Target, arsenate reductase from Alphaproteobacteria: MILYGIKTCDTCRKALKALGNVTFHDVRADGLPSEVAQAAWAQFGEALVNRQSTTWRGLSEEERAQEALTLLAAHPTLMKRPLIDAGGTLYLGWGKDTQHALLG

Starting design, a minibinder of 77 residues: RSMMEEFNRYMERVVREIEEWKRRYPPAIVIRLVEGPIREVERMMRALPPDASEEMKELMNQIRDDLADYVEVLKEQ

Predicted complex (target, then binder):
């Protein structure tokens, strides 16, 4: 099980604590791997990109027009956090449905 | 106006202020200035009514985390 997030993310830390034996992948430091980004985009679409984030608010009109996978490669903090890979199944965020699926 | 609209207007101001601070001050000063918005978002989160939507709670938490990440980036400079 791998959790993709950033070190400063309080929700990511809560999820790590609740899940226990999970590998943390720091996307700010190491980026979001291309194959993971493609799979997440295929499953979640526009929900993968946080257009309300401070990162998004700081982008130019030209930057915002780029494709989502290009944006995520350049600005990993646009990714909705956390993204969790549990045995090949992807979960986005730490809402009740994700918690029920992974802690239940 | 809804709480979401007021929070969005506040954040538009914060983003503009950070860009101005970056032009005027060295990173060490900008770090101290960004602490103000971080504390304000934390205060707003504590002031949310118990029945506030999960969307609102998650948004404020993500924004607080975004600002904290920006501070960490500045410290590495």
């Amino acid at each position: 099980m791998i959790l993709y997030g950033i070190k400063t993310c309080d929700t990511c830390r809560k999820a790590l604590k609740a899940l226990g034996n999970v590998t943390f992948h720091d996307v700010r430091a190491d980026g979001l791997p291309s194959e993971v980004a493609q799979a997440a985009w295929a499953q979640f679409g526009e929900a993968l990109v946080n257009r309300q984030s401070t990162t998004w608010r700081g982008l130019s009109e030209e930057e915002r027009a780029q494709e989502a996978l290009t944006l995520l490669a350049a600005h990993p903090t646009l990714m909705k956090r956390p993204l969790i890979d549990a045995g090949g199944t992807l979960y986005l965020g730490w809402g009740k449905d994700t918690q029920h699926a992974l802690l239940g | 106006r809804s709480m979401m609209e007021e929070f969005n207007r506040y954040m538009e101001r914060v983003v503009r202020e950070i860009e101005e601070w970056k032009r005027r001050y060295p990173p060490a000063i900008v770090i101290r200035l960004v602490e103000g918005p971080i504390r304000e978002v934390e205060r707003m989160m504590r002031a949310l009514p118990p029945d506030a939507s999960e969307e609102m709670k998650e948004l404020m938490n993500q924004i607080r985390d975004d600002l904290a990440d920006y501070v960490e980036v500045l410290k590495e400079q």

Two binder helices met the target. Helix 1 lay against the target's Arg57, while helix 3 ran across the target's Ile6 to Thr11 and Asn50 to Thr54 stretches and reached its Arg28, Lys80 and Arg81. All structures and binding changes described here were predicted by computation, and none was measured. Each design was made from, and compared with, the best one up to that point, called the template.

## Design 1: V15H

The replacement V15H changed a helix 1 valine that rested against the target's Arg57. The design was predicted to bind more weakly and was set aside. It had no reliable placement on the target, so its contacts were unknown, but a larger, polar ring may have fitted poorly where the valine sat.

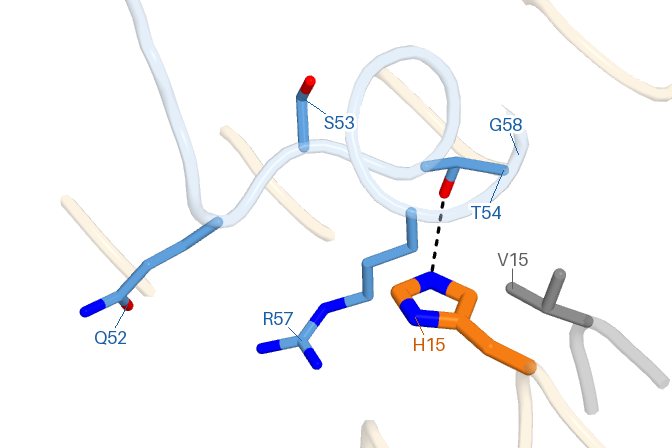
V15H, with the old side chain in gray, the new one in orange, and target residues including Thr54, Arg57 and Gly58 in blue. Each close-up shows one of several predicted models, with close polar atoms joined by dashes; some don't hold up in repeat predictions, and the text doesn't count them.

## Design 2: E58N and D69E

Both replacements fell in helix 3. The binder's Glu58 had formed a salt bridge with target Lys80, and its Asp69 had touched target Ile6 and paired with target Arg28. Predicted binding was reduced, and neither was kept. The modelled complex was too uncertain to show whether a lost charge pair or the longer acid was responsible.

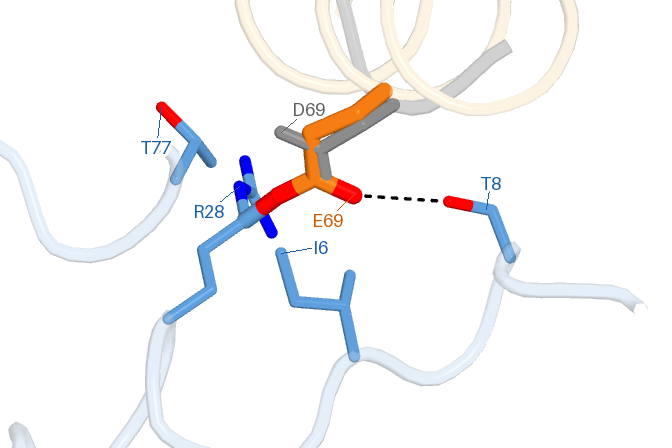
D69E beside the target's Ile6, Thr8, Arg28 and Thr77.

## Design 3: E19Q

E19Q turned an acid into an amide in helix 1, where Glu19 had made no lasting contact with the target. This design was predicted to bind more tightly and became the template. Gln19 formed a hydrogen bond to the backbone of target Gly58, although simply removing a negative charge from the edge of the interface could also explain the gain.

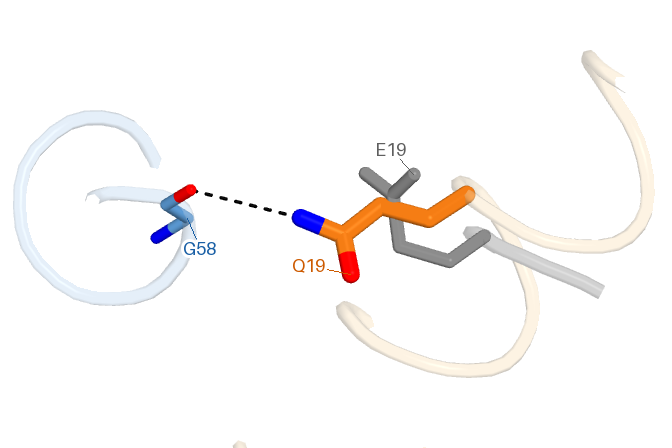
E19Q next to the target's Gly58.

## Design 4: M11E and D69E

M11E replaced a helix 1 methionine that lay against target Arg57, and D69E lengthened the acid that touched target Ile6 and Thr8 and paired with target Arg28. Predicted binding was much weaker, so the template stood. No dependable arrangement of the complex emerged. Putting a charge in place of nonpolar packing may have been costly, but this design could not separate the two replacements.

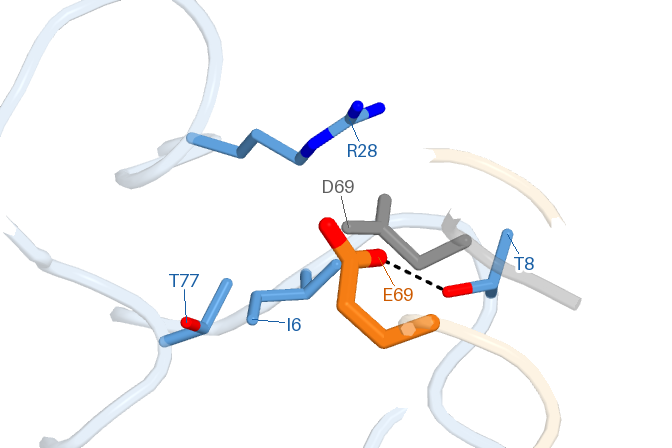
D69E with target residues Ile6, Thr8, Arg28 and Thr77.

## Design 5: Q19V

Q19V exchanged the glutamine bonded to the backbone of target Gly58 for a small nonpolar residue. Predicted binding was essentially unchanged, and the template kept Gln19. Valine made no persistent target contact, which suggested that being rid of the original glutamate mattered more than the hydrogen bond.

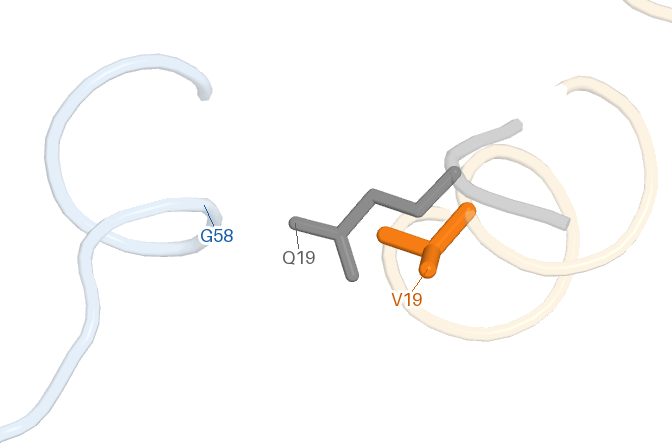
Q19V near the target's Gly58.

## Design 6: D66Y

D66Y replaced a helix 3 aspartate that sat against target Thr54, hydrogen-bonded to its backbone and side chain, and formed a salt bridge with target Arg81. The design was predicted to bind far worse and was dropped. It could not be placed with confidence. A bulky, neutral ring probably could not reproduce the close polar network around the small carboxylate.

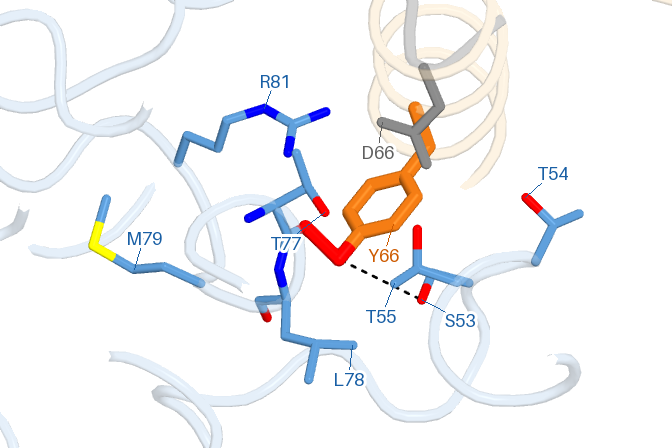
D66Y among target residues including Thr54, Thr77 and Arg81.

## Design 7: M11D and I63H

Two nonpolar binder residues became polar: Met11, which leaned on target Arg57, and Ile63 in helix 3, which touched target Ser53 and Thr54. Together the replacements were predicted to be very harmful, and both were discarded. There was no trustworthy structure to inspect. Lost nonpolar packing was a plausible cause, though the share of each position was unknown.

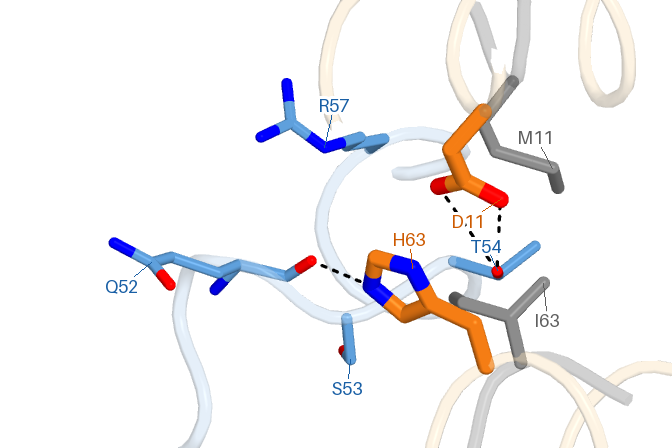
I63H and M11D with the target's Gln52, Ser53, Thr54 and Arg57.

## Design 8: Y70I

Y70I put isoleucine in place of a helix 3 tyrosine that had no consistent contact with the target. Predicted binding was greatly improved, and this became the template, alongside the earlier E19Q. Ile70 only grazed target Thr54, while the binder's Asp65 stopped packing against target Asp10 and its Glu76 lost a salt bridge to target Arg28. These contacts did not explain the gain. Perhaps the smaller side chain let helix 3 settle better.

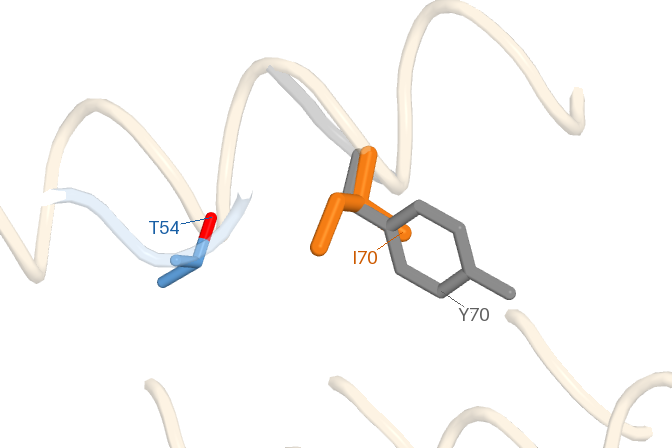
Y70I beside the target's Thr54.

## Design 9: D65S

D65S shortened a helix 3 aspartate that lay against target Thr8 and Cys9. Asp65 also hydrogen-bonded through its own backbone to Thr8, and to the backbone of target Asp10. The design was predicted to bind more weakly and was not kept. Serine retained both bonds and added one to the Thr8 backbone, but lost the packing. Elsewhere, binder Arg64 paired with target Asp10 and binder Asp69 settled against target Arg28. The lost packing apparently outweighed these additions.

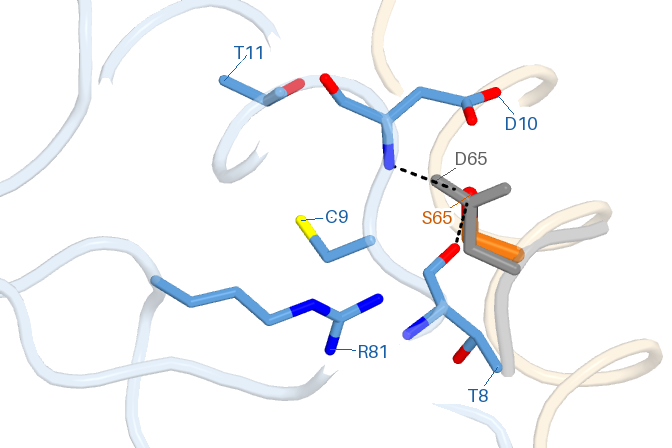
D65S with the target's Thr8, Cys9, Asp10, Thr11 and Arg81.

## Design 10: E12D and A68E

E12D shortened the helix 1 acid that paired with target Arg57, and A68E replaced a helix 3 alanine touching target Thr8. Predicted binding was stronger, and both entered the template. Asp12 kept the salt bridge, and Glu68 still touched Thr8. The binder's Asn8 gained a backbone hydrogen bond to target Arg57, and its Glu76 regained the bridge to target Arg28. A slightly closer fit of both helices may have helped, but neither replacement could be credited alone.

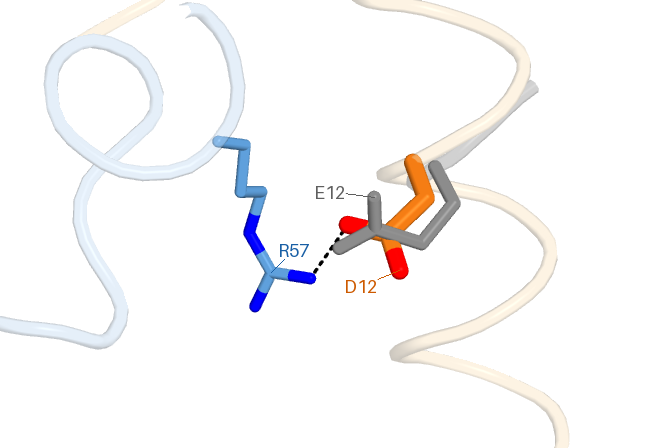
E12D next to the target's Arg57.

## Design 11: D65S

D65S was made on the updated template, where Asp65 still packed against target Thr8 and Cys9 and hydrogen-bonded to target Thr8 and Asp10. The replacement was predicted to be harmful, and Asp65 stayed. Serine bonded only to Thr8, losing the packing and the bond to the Asp10 backbone. A new salt bridge from binder Arg64 to target Asp10 seemed unable to make up for a side chain too small for the site.

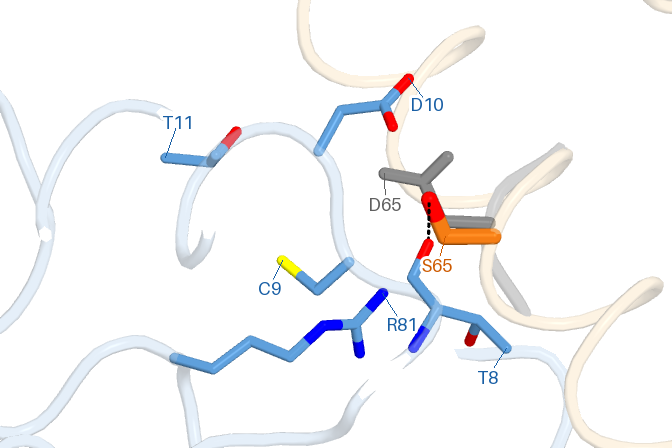
D65S alongside target residues Thr8 to Thr11 and Arg81.

## Design 12: V15A

V15A trimmed the helix 1 valine, which in this template touched both Thr54 and Arg57 of the target. Predicted binding was sharply reduced, so valine was retained. Alanine reached only Arg57. Binder Ile63 gained contact with target Ser53, but the links from binder Gln19 to target Gly58 and from binder Glu76 to target Arg28 disappeared. Taken with V15H, this suggested a space that valine filled closely.

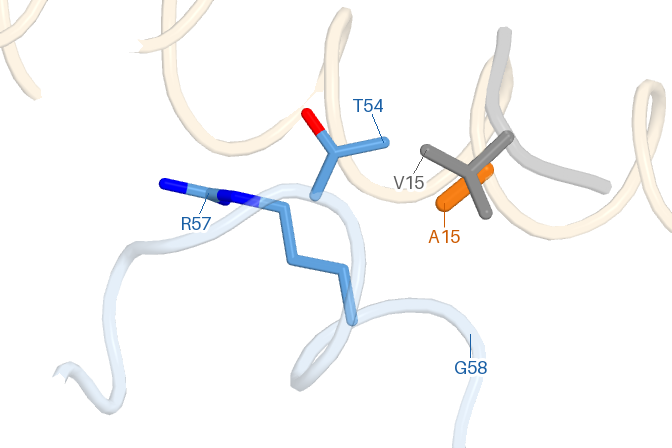
V15A with the target's Thr54, Arg57 and Gly58.

## Design 13: D12Q and N61H

D12Q neutralized the acid paired with target Arg57, while N61H changed a helix 3 asparagine that just brushed target Asp10 and Thr11. The design was predicted to bind worse and went no further. Gln12 hydrogen-bonded to the Arg57 backbone, and His61 had no stable target contact. The missing salt bridge was a likely cause, though the histidine may have contributed.

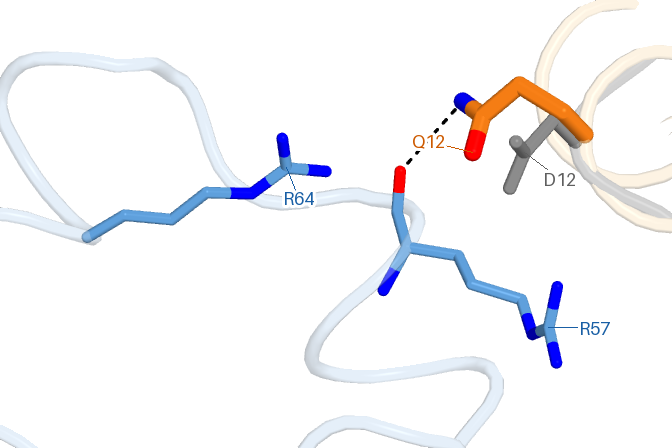
D12Q with Arg57 and Arg64, both of the target.

## Design 14: M11N

M11N placed a short amide where the binder's methionine had lain along target Arg57. This design was predicted to bind much more weakly, and Met11 stayed. Asn11 still touched Arg57, and binder Asp65 gained packing against target Asp10, so the contacts alone did not account for the drop. Every design with a polar residue here had fared much worse, suggesting a need for methionine's long nonpolar chain.

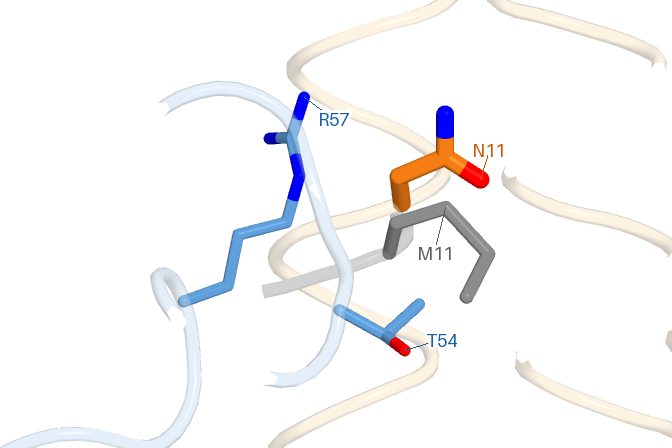
M11N beside the target's Thr54 and Arg57.

## Design 15: R1G

R1G removed the side chain of the binder's first residue, a loop arginine with no sustained target contact. The replacement was predicted to be harmless but brought no advantage, and it was not carried forward. Glycine made no steady contact either, as expected for a position away from the interface.

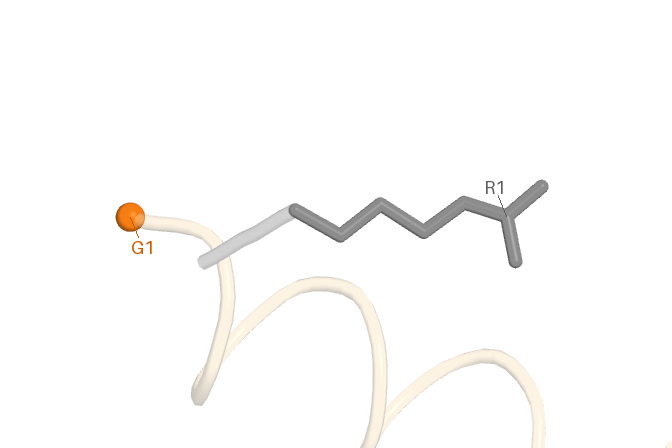
R1G, with the old binder laid onto the new pose and no target residue close enough to draw.

## Design 16: I63Y

I63Y introduced an aromatic ring at the helix 3 isoleucine that rested on target Thr54. Predicted binding was weaker, leaving the template as it was. Tyr63 still touched Thr54, and binder Asp65 gained packing against target Asp10, but binder Gln62 lost its backbone hydrogen bond to target Arg81. The larger ring may have nudged this part of the helix out of position.

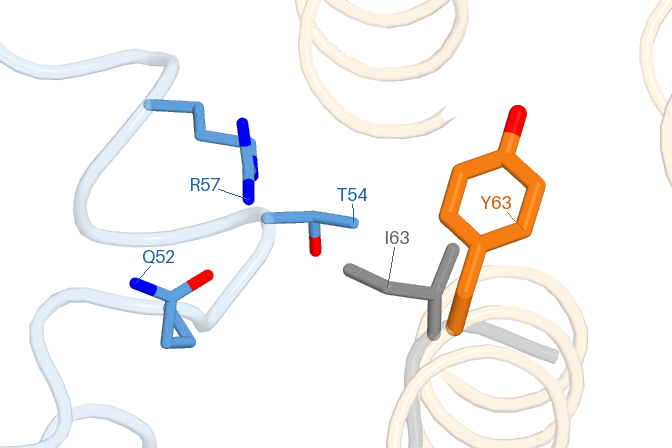
I63Y with the target's Gln52, Thr54 and Arg57.

## Design 17: D65N

D65N substituted a similarly sized amide for the aspartate that contacted target Thr8, Cys9 and the backbone of Asp10. Predicted binding was about the same, and the template kept Asp65. Asparagine preserved those contacts and added hydrogen bonds to the Thr8 backbone and the Asp10 side chain. The binder's Asn61 and Arg64 also engaged target Asp10. Set against the serine designs, this implied that size and packing mattered more here than charge.

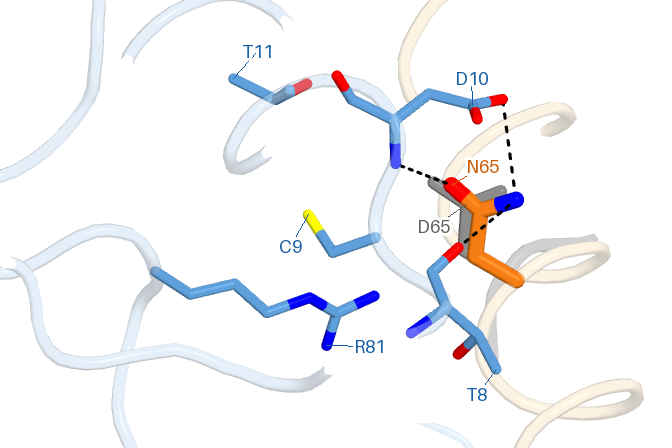
D65N among the target's Thr8, Cys9, Asp10, Thr11 and Arg81.

## Design 18: D69E

D69E, this time alone, lengthened the acid that touched target Ile6 and Arg28 and formed a salt bridge with the latter. Predicted binding was effectively unchanged, so Asp69 remained. Glutamate kept those interactions and also touched and hydrogen-bonded to target Thr8. This tolerance pointed to E58N and M11E as the likelier causes of the losses in designs 2 and 4, although those had different templates.

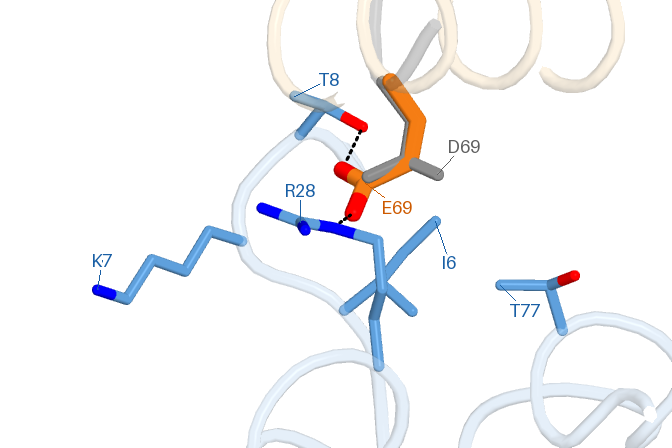
D69E near target residues including Ile6, Thr8 and Arg28.

## The final design

The best overall was design 10, which carried E12D, E19Q, A68E and Y70I and was predicted to bind far more tightly than the start.

Its sequence: RSMMEEFNRYMDRVVREIQEWKRRYPPAIVIRLVEGPIREVERMMRALPPDASEEMKELMNQIRDDLEDIVEVLKEQ

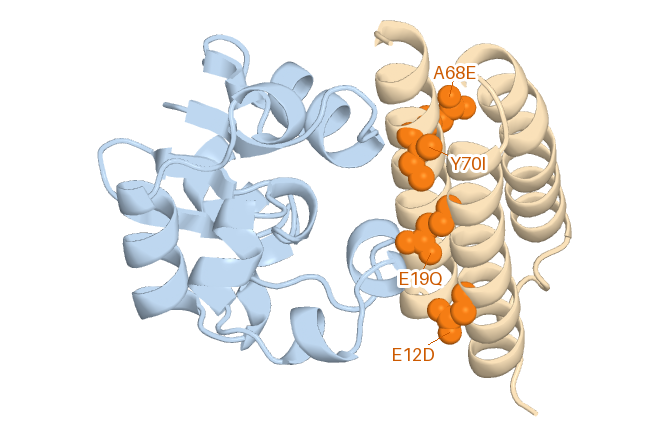
The whole final complex, with the target in pale blue, the binder in pale orange, and side chains that differ from the start as orange spheres.

## What the target wants from a binder

On helix 1, the predictions favored surrounding target Arg57 with both nonpolar and polar partners, which suits an arginine's hydrocarbon stem and charged tip. The binder's long Met11 and compact Val15 supplied the packing, an acid at position 12 the salt bridge, and Asn8 the hydrogen bonds. At binder position 19, a neutral residue was preferred to glutamate.

On helix 3, they favored Asp66 linking target Thr54 and Arg81, with isoleucine rather than tyrosine at binder positions 63 and 70. Binder position 65 accepted aspartate or asparagine against target Thr8 and Cys9. Either acid served at position 69 opposite target Arg28, which the binder's Val73 and Glu76 also contacted. Binder Leu59 and Gln62 helped form the interface but were never varied.

The predictions disfavored polar residues at binder position 11, alanine or histidine at 15, serine at 65, and aromatic rings at 63 or 66. Extra hydrogen bonds alone did not reliably improve predicted binding, and side chains of fitting size, especially around target Thr54 and Arg57, appeared to count for more.